# Changing a minibinder against an ArsR-type protein

The target is a bacterial HTH arsR-type domain-containing protein.

Target sequence: MTDKPLSADELVEALKALANPVRMQIVEWLRDQEGEFAEYEPIADRTEVGVCISHLKAKSGLAQSTVSSYMSTLERAGLVHSTRVGKWTHFKLDEERMKAVADAVSGR

Starting binder: MSDDDDDDAEKFLRRFLERVKKAKSLEEALEIAAGLVALYFAFQKEASKAKKSKDWLSKEEAKRVKRNAKAFAKILEEIVEELEKRLKK

Modelled complex:
């Protein structure tokens, strides 16, 4: 665990990744995976690897290339981590990075 | 003007962009931008709690919440563009 604040570059990348209403929505869904994805049968343990990209596509209604692009943007900013399970990529929220963004806001 | 809640919300949010443009340091600009994000997450949390109650959120209020989220993201994107310019200097 790190208590260090994000660098200016890291904070700007996080803000840029969040500057899209659908990417923000995806992040909010991932903050409550159990509630938001209850209707989808998990392919792997979501507490370990997060949500399958196929479920993100289904829930968002986005084209596959758009989902992939958005998740790549979030991953480059460090807000999510990807894990491949079989042929399916899963994405899990980086809770420490999200806390660091929130802490940079309030100084809290 | 006051009849258009989306217009009022955009004007309020645009003040953050103006403050970023007037900020005298990158650190000040980042604090303003991060404050906007915190405000948005607080707003989203309140809307999510209201939706889970299921008794009261009208279709019109749901549309307003979505439009405010779009306005928020648009202004944040403009702020990020300003921050990126400062990072290149």
């Amino acid at each position: 665990m790190t208590d260090k604040p994000l660098s200016a570059d890291e904070l700007v990348e996080a803000l840029k990744a969040l500057a899209n209403p659908v990417r923000m929505q995806i992040v909010e869904w991932l903050r409550d995976q159990e509630g938001e994805f209850a209707e989808y049968e998990p392919i792997a343990d979501r507490t370990e690897v997060g949500v399958c990209i196929s479920h993100l596509k289904a829930k968002s209604g986005l084209a596959q290339s758009t989902v992939s692009s958005y998740m790549s943007t979030l991953e480059r900013a460090g807000l999510v981590h990807s894990t491949r399970v079989g042929k399916w990529t899963h994405f899990k929220l980086d809770e420490e990075r999200m806390k660091a963004v929130a802490d940079a806001v309030s100084g809290r | 003007m006051s009849d258009d809640d989306d217009d009022d919300a955009e004007k309020f949010l645009r003040r953050f962009l103006e403050r970023v443009k007037k900020a005298k340091s990158l650190e000040e600009a980042l604090e303003i931008a991060a404050g906007l994000v915190a405000l948005y997450f607080a707003f989203q949390k309140e809307a999510s709690k209201a939706k889970k109650s299921k008794d009261w959120l009208s279709k019109e209020e749901a549309k307003r919440v979505k439009r405010n989220a779009k306005a928020f993201a648009k202004i944040l994107e403009e702020i990020v563009e300003e921050l990126e310019k400062r990072l290149k200097k």

All structures and effects on binding here are computed predictions, not measurements.

## A34M, Y40L, E77P

In binder helix 2, Ala34 rests against target Ala104 and Val105, and Tyr40 against target Met24. Glu77, in helix 3, grazes target Ala19. This mutant versus its parent, the starting binder: predicted weaker.

The mutant cannot be placed reliably on the target. Proline, which disrupts helices, is one suspect.

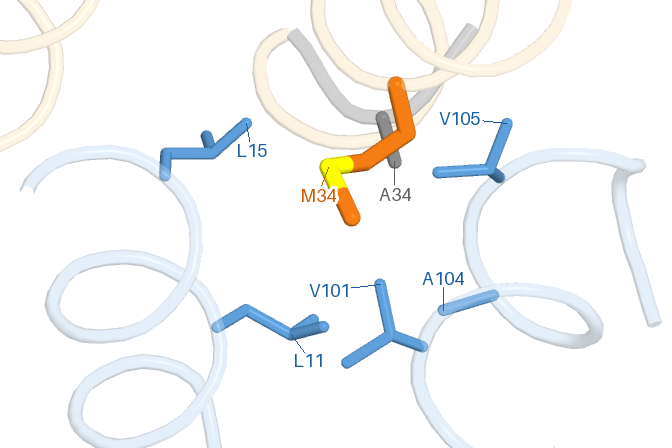
A34M near target Ala104 and Val105, with the old side chain gray, the new one orange and target residues blue. These views use one predicted model apiece and draw its polar contacts as dashes; the text follows the consensus of the predictions, so the two can differ.

## F41Q, E84M

Phe41 (helix 2) touches target Leu18, Glu28 and Met98. Glu84 (helix 3) forms a salt bridge with target Lys16 but lies near like-charged Glu13. Put simply, these changes make the modelled binder stick less tightly.

No dependable arrangement emerges. Losing either the hydrophobic ring or the charge pair could be responsible.

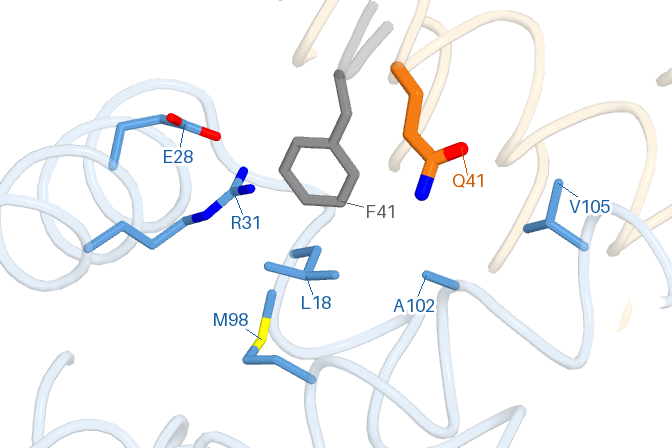
F41Q laid onto the parent's pose, near target Leu18, Glu28 and Met98.

## F41Y, E77D, V80A

This mutant alters Phe41 and Glu77 along with Val80, which meets target Leu15 and Lys16 from helix 3. The predicted consequence is that binding worsens.

Its placement is uncertain. Tyrosine may bring a hydroxyl into greasy surroundings, while alanine offers less surface than valine.

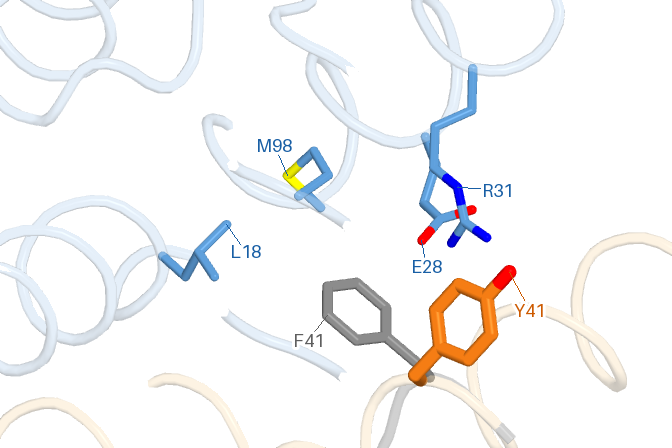
F41Y laid onto the parent's pose, near target Leu18, Glu28 and Met98.

## Q44E, L87F

Gln44 (helix 2) brushes target Glu28, and Leu87 (helix 3) leans on target Val12. These changes weaken predicted binding.

The complex is poorly defined, perhaps because Glu44 repels target Glu28 or Phe87 is too bulky.

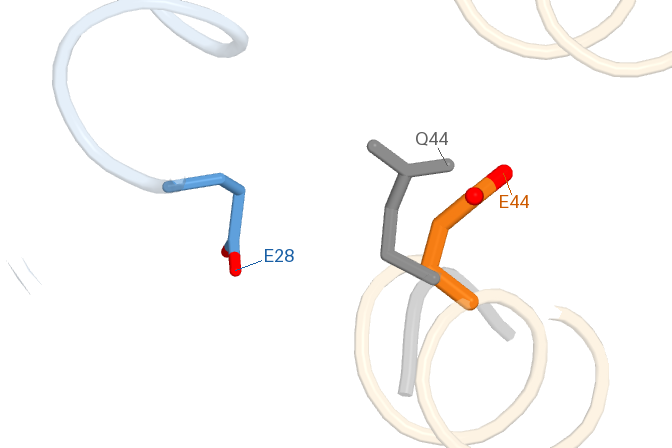
Q44E laid onto the parent's pose, beside target Glu28.

## A69G, E77K

In helix 3, Ala69 and Glu77 only skim target Pro21 and Ala19, respectively. With these changes, the computed interaction is essentially undisturbed.

Gly69 has no consistent partner, and Lys77 still skims target Ala19. Both sites seem peripheral. The parent stays.

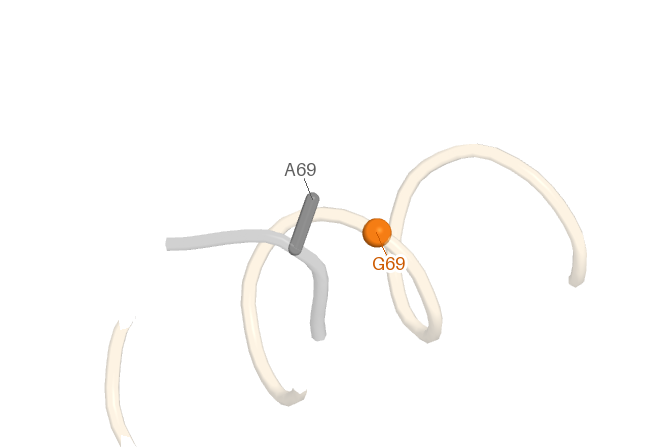
A69G, with no target residue close enough to draw.

## L26V, L30K, E77A

In helix 2, Leu26 grazes target Ala8, while Leu30 sits against target Ala8 and Leu11. Once both are replaced, along with Glu77, the binder is expected to bind more loosely.

No trustworthy pose results. Lysine's charge plausibly suits that nonpolar patch poorly.

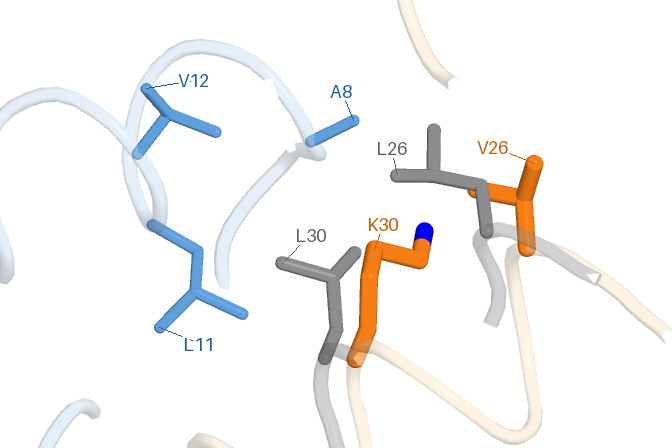
L30K and L26V near target Ala8, Leu11 and Val12.

## L26D, K52R, A73G

Besides Leu26, this mutant alters Lys52 (helix 2), salt-bridged to target Asp32, and Ala73 (helix 3), nestled against target Asn20 and Pro21. Against the parent: predicted weaker.

The binding mode is unresolved. Arginine preserves the charge, so suspicion falls more on aspartate and glycine, both poor helix formers.

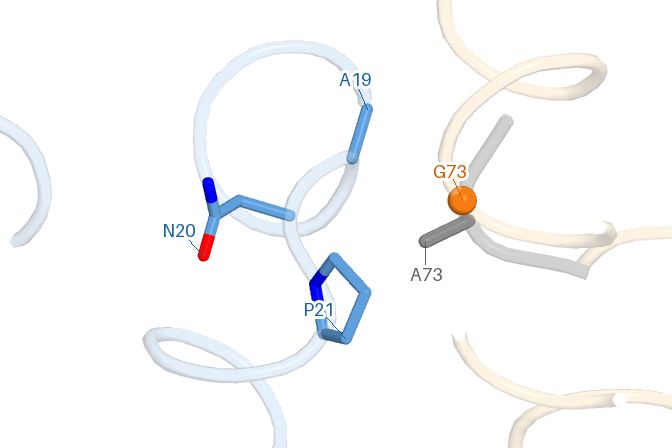
A73G near target Ala19, Asn20 and Pro21.

## S48N, K52R

Ser48 (helix 2) has no regular target partner, and Lys52 pairs with target Asp32. In short, these changes make the modelled binder stick more tightly, and this mutant becomes the parent.

Arg52 keeps the salt bridge and adds target Gly35, while Asn48 just reaches target Glu28 and Glu36. Longer polar side chains may suit this acidic patch, although binder Ala34, Val37 and Ala38 lose contacts.

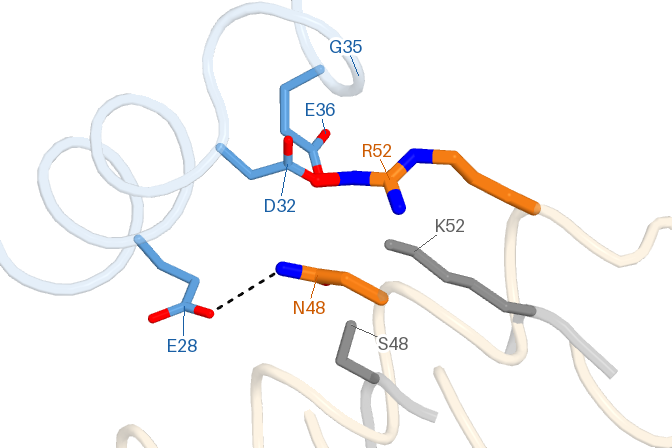
K52R and S48N near target Glu28, Asp32, Gly35 and Glu36.

## A38L, F41L, Q44V

Along helix 2, Ala38 now grazes target Ala102, Phe41 touches target Leu18, Val27, Glu28 and Met98, and Gln44 meets target Glu28. As for the consequences, predicted binding improves greatly. All three changes carry forward.

Leu38 covers target Ala102 and Val105, Leu41 meets target Met24 and Met98, and Val44 meets target Gln25 and Glu28. Binder Ala34 and Val37 regain their contacts, and Lys45 reaches target Glu28. Redistributing hydrophobic bulk probably seats the helix better, though no change can be credited alone.

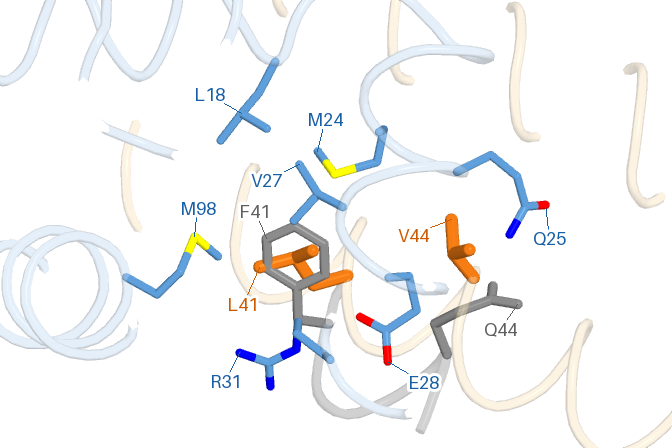
F41L and Q44V near target Met24, Gln25, Glu28 and Met98.

## D4E, E31Q

Asp4 (helix 1) makes no lasting target contact, and Glu31 (helix 2) touches target Gly107. These changes improve predicted binding, and both join the parent.

Glu4 remains uninvolved, while Gln31 adds target Val105. A neutral amide may sit more comfortably beside that nonpolar residue.

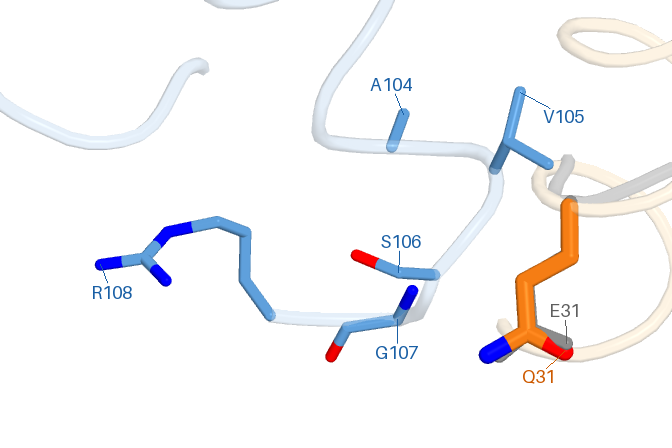
E31Q near target Val105, Gly107 and Arg108.

## G35E, K45R, A69M

In helix 2, Gly35 brushes target Val105 and Lys45 lies against target Glu28. Ala69 skims target Pro21. Due to these changes, the computed interaction is undermined.

Glu35 and Met69 make fuller contact with those partners, but binder Gln31 loses target Val105. Arg45 approaches target Arg31, suggesting repulsion.

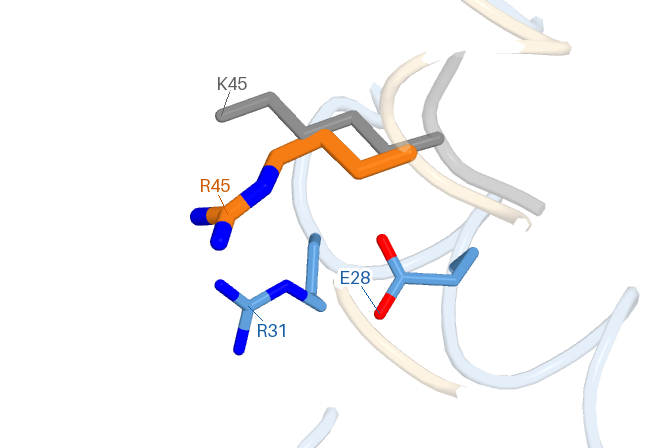
K45R near target Glu28 and Arg31.

## D7K, K45R

Asp7 (helix 1) has no steady partner, and Lys45 touches target Glu28. Once both changes are in place, the binder is predicted to bind more loosely.

Lys7 stays uninvolved. Arg45 gains a salt bridge to target Glu28 but again nears target Arg31, while binder Ala34 loses its contacts. The neighboring positive charge may outweigh the new bridge.

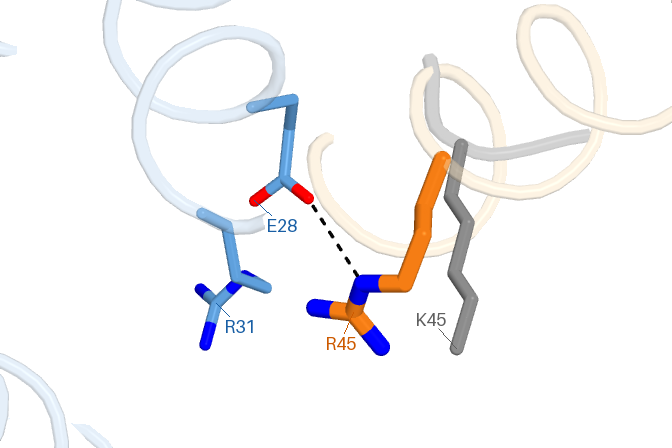
K45R with target Glu28 and Arg31.

## G35E, Y40A, N68Q

Gly35 brushes target Val105, Tyr40 meets target Met24, and Asn68 (helix 3) has no regular partner. This mutant versus the parent: roughly equivalent in prediction, so the parent stays.

Ala40 still reaches target Met24, suggesting that the ring is dispensable. Glu35 touches only lightly and Gln68 finds no partner. Tolerance of G35E here strengthens the suspicion against K45R in their shared mutant.

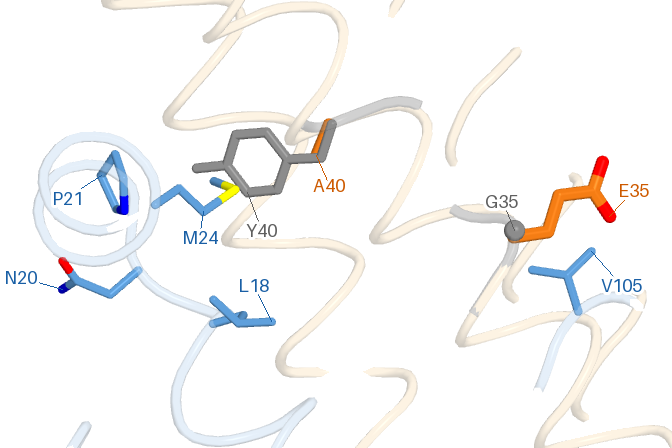
Y40A and G35E near target Met24 and Val105.

## L38M, L83I

Leu38 covers target Ala102 and Val105, and Leu83 (helix 3) rests against target Val12. Put simply, these changes make the modelled binder stick far less tightly.

Met38 keeps its partners, but Ile83 only grazes target Val12. Binder Leu41 loses target Met98, and binder Leu76 loses target Leu18. Both swaps remain hydrophobic, so shape probably matters.

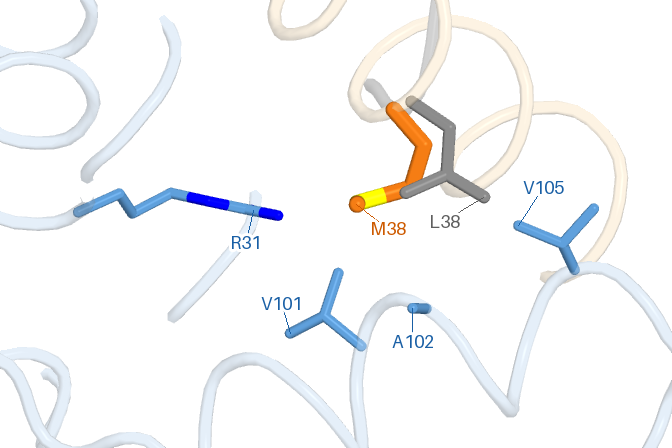
L38M near target Val101, Ala102 and Val105.

## L30V, N48L, A73S

Leu30 touches target Ala8 and Leu11, and Ala73 target Asn20 and Pro21. Asn48 now hydrogen-bonds to target Gln25 and meets Glu36. The expected consequence is that binding worsens sharply.

Val30 loses target Ala8, and Leu48 trades its polar partners for target Trp29. Ser73 hydrogen-bonds to the backbone of target Ala19, which apparently cannot offset such losses.

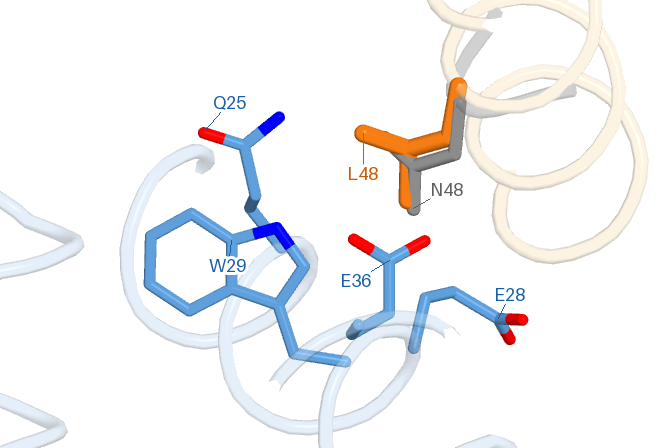
N48L near target Gln25, Trp29 and Glu36.

## L38D, E84V

Leu38 covers target Ala102 and Val105, while Glu84 pairs with target Lys16. These changes greatly weaken predicted binding.

No reliable complex emerges. Aspartate would put charge against a hydrophobic patch, and valine cannot form the salt bridge.

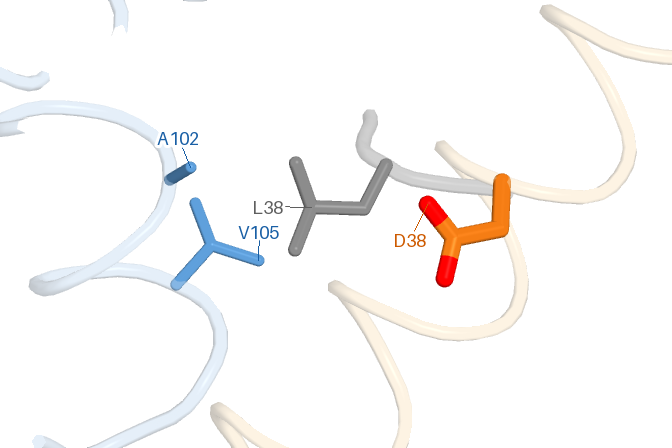
L38D near target Ala102 and Val105.

## L76I, L87H

In helix 3, Leu76 touches target Leu18 and Ala19, and Leu87 target Val12. Due to these changes, the computed interaction is severely undermined.

Ile76 loses target Leu18. His87 leaves target Val12 for Ala8 and Asp9, hydrogen-bonding to the latter. Binder Gln31 and Ala34 lose target Val105, so the new bond seemingly comes at the expense of hydrophobic fit.

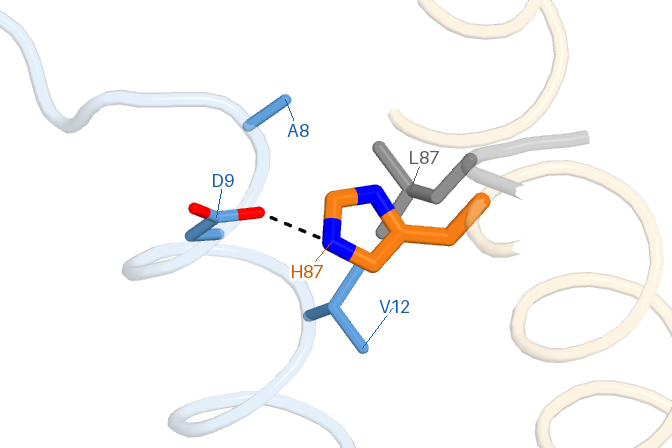
L87H near target Ala8, Asp9 and Val12.

## Q31Y, V80E, L87Q

Gln31 meets target Val105 and Gly107, Val80 target Leu15 and Lys16, and Leu87 target Val12. Once all three are replaced, the binder is expected to bind far more loosely.

Its position becomes uncertain. Polar residues at 80 and 87 probably spoil the hydrophobic face of helix 3.

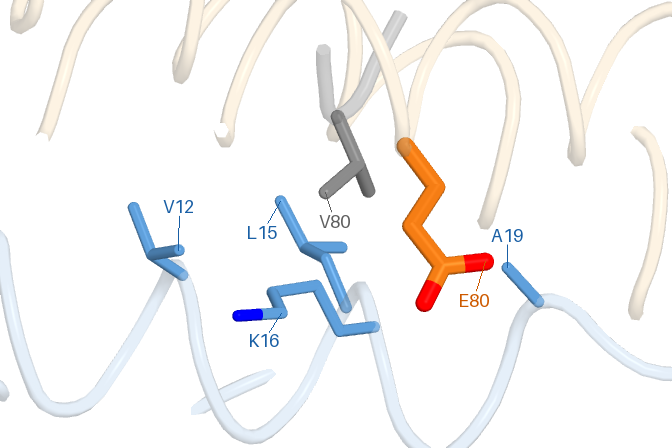
V80E near target Val12, Leu15 and Lys16.

## Q31E, Y40V, A69Q

Gln31 touches target Val105 and Gly107, Tyr40 meets target Met24, and Ala69 skims target Pro21. Against the parent: predicted weaker.

Val40 and Gln69 keep those partners, but Glu31 only brushes the target's C-terminal end, and binder Ala34 loses its contacts. This fits a preference for glutamine at 31 without isolating it.

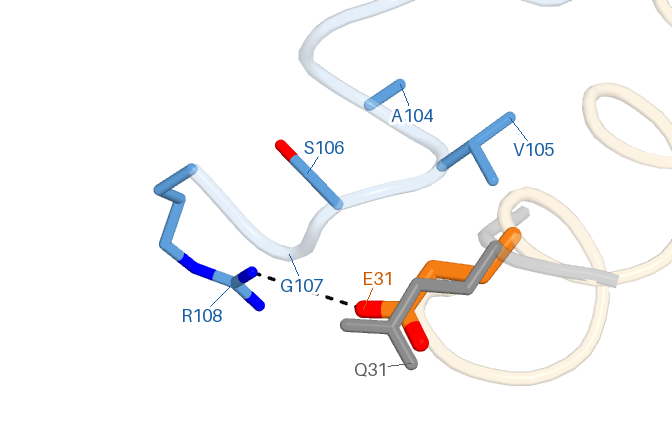
Q31E near target Ala104, Val105, Gly107 and Arg108.

## What this target wants

The best design carries D4E, E31Q, A38L, F41L, Q44V, S48N and K52R. It is predicted to bind far better than the start, with a confidently modelled interface.

Final binder: MSDEDDDDAEKFLRRFLERVKKAKSLEEALQIAAGLVLLYLAFVKEANKAKRSKDWLSKEEAKRVKRNAKAFAKILEEIVEELEKRLKK

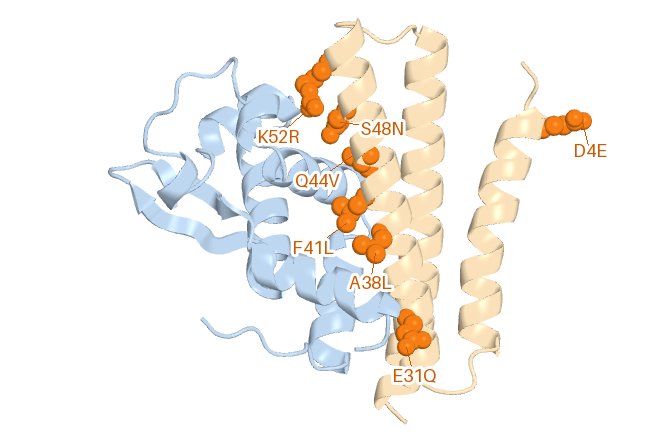
The final complex, with the target pale blue, the binder pale orange and changed side chains as orange spheres.

The predictions favor a closely fitted hydrophobic face on two binder helices. Helix 2 places Leu30 against target Ala8 and Leu11, Val37 against target Leu15, and Ala34 and Leu38 around target Val105. Leu41 lies against target Met24 and Met98, and Val44 against target Gln25 and Glu28. Helix 3 contributes small Ala73 at target Pro21, with Leu76, Val80, Leu83 and Leu87 along the target stretch from Val12 to Ala19.

Around this face, they favor neutral Gln31 near target Val105, Asn48 hydrogen-bonded to target Gln25, Arg52 paired with target Asp32 and Glu36, and Glu84 paired with target Lys16. Binder positions 35, 40, 68, 69 and 77 tolerate at least some substitutions.

Because changes came in groups, the warnings are inferences: avoid charged or polar groups on the hydrophobic face, arginine at binder position 45 beside target Arg31, and proline within a helix. Even swapping the interface leucines for similar residues looks risky.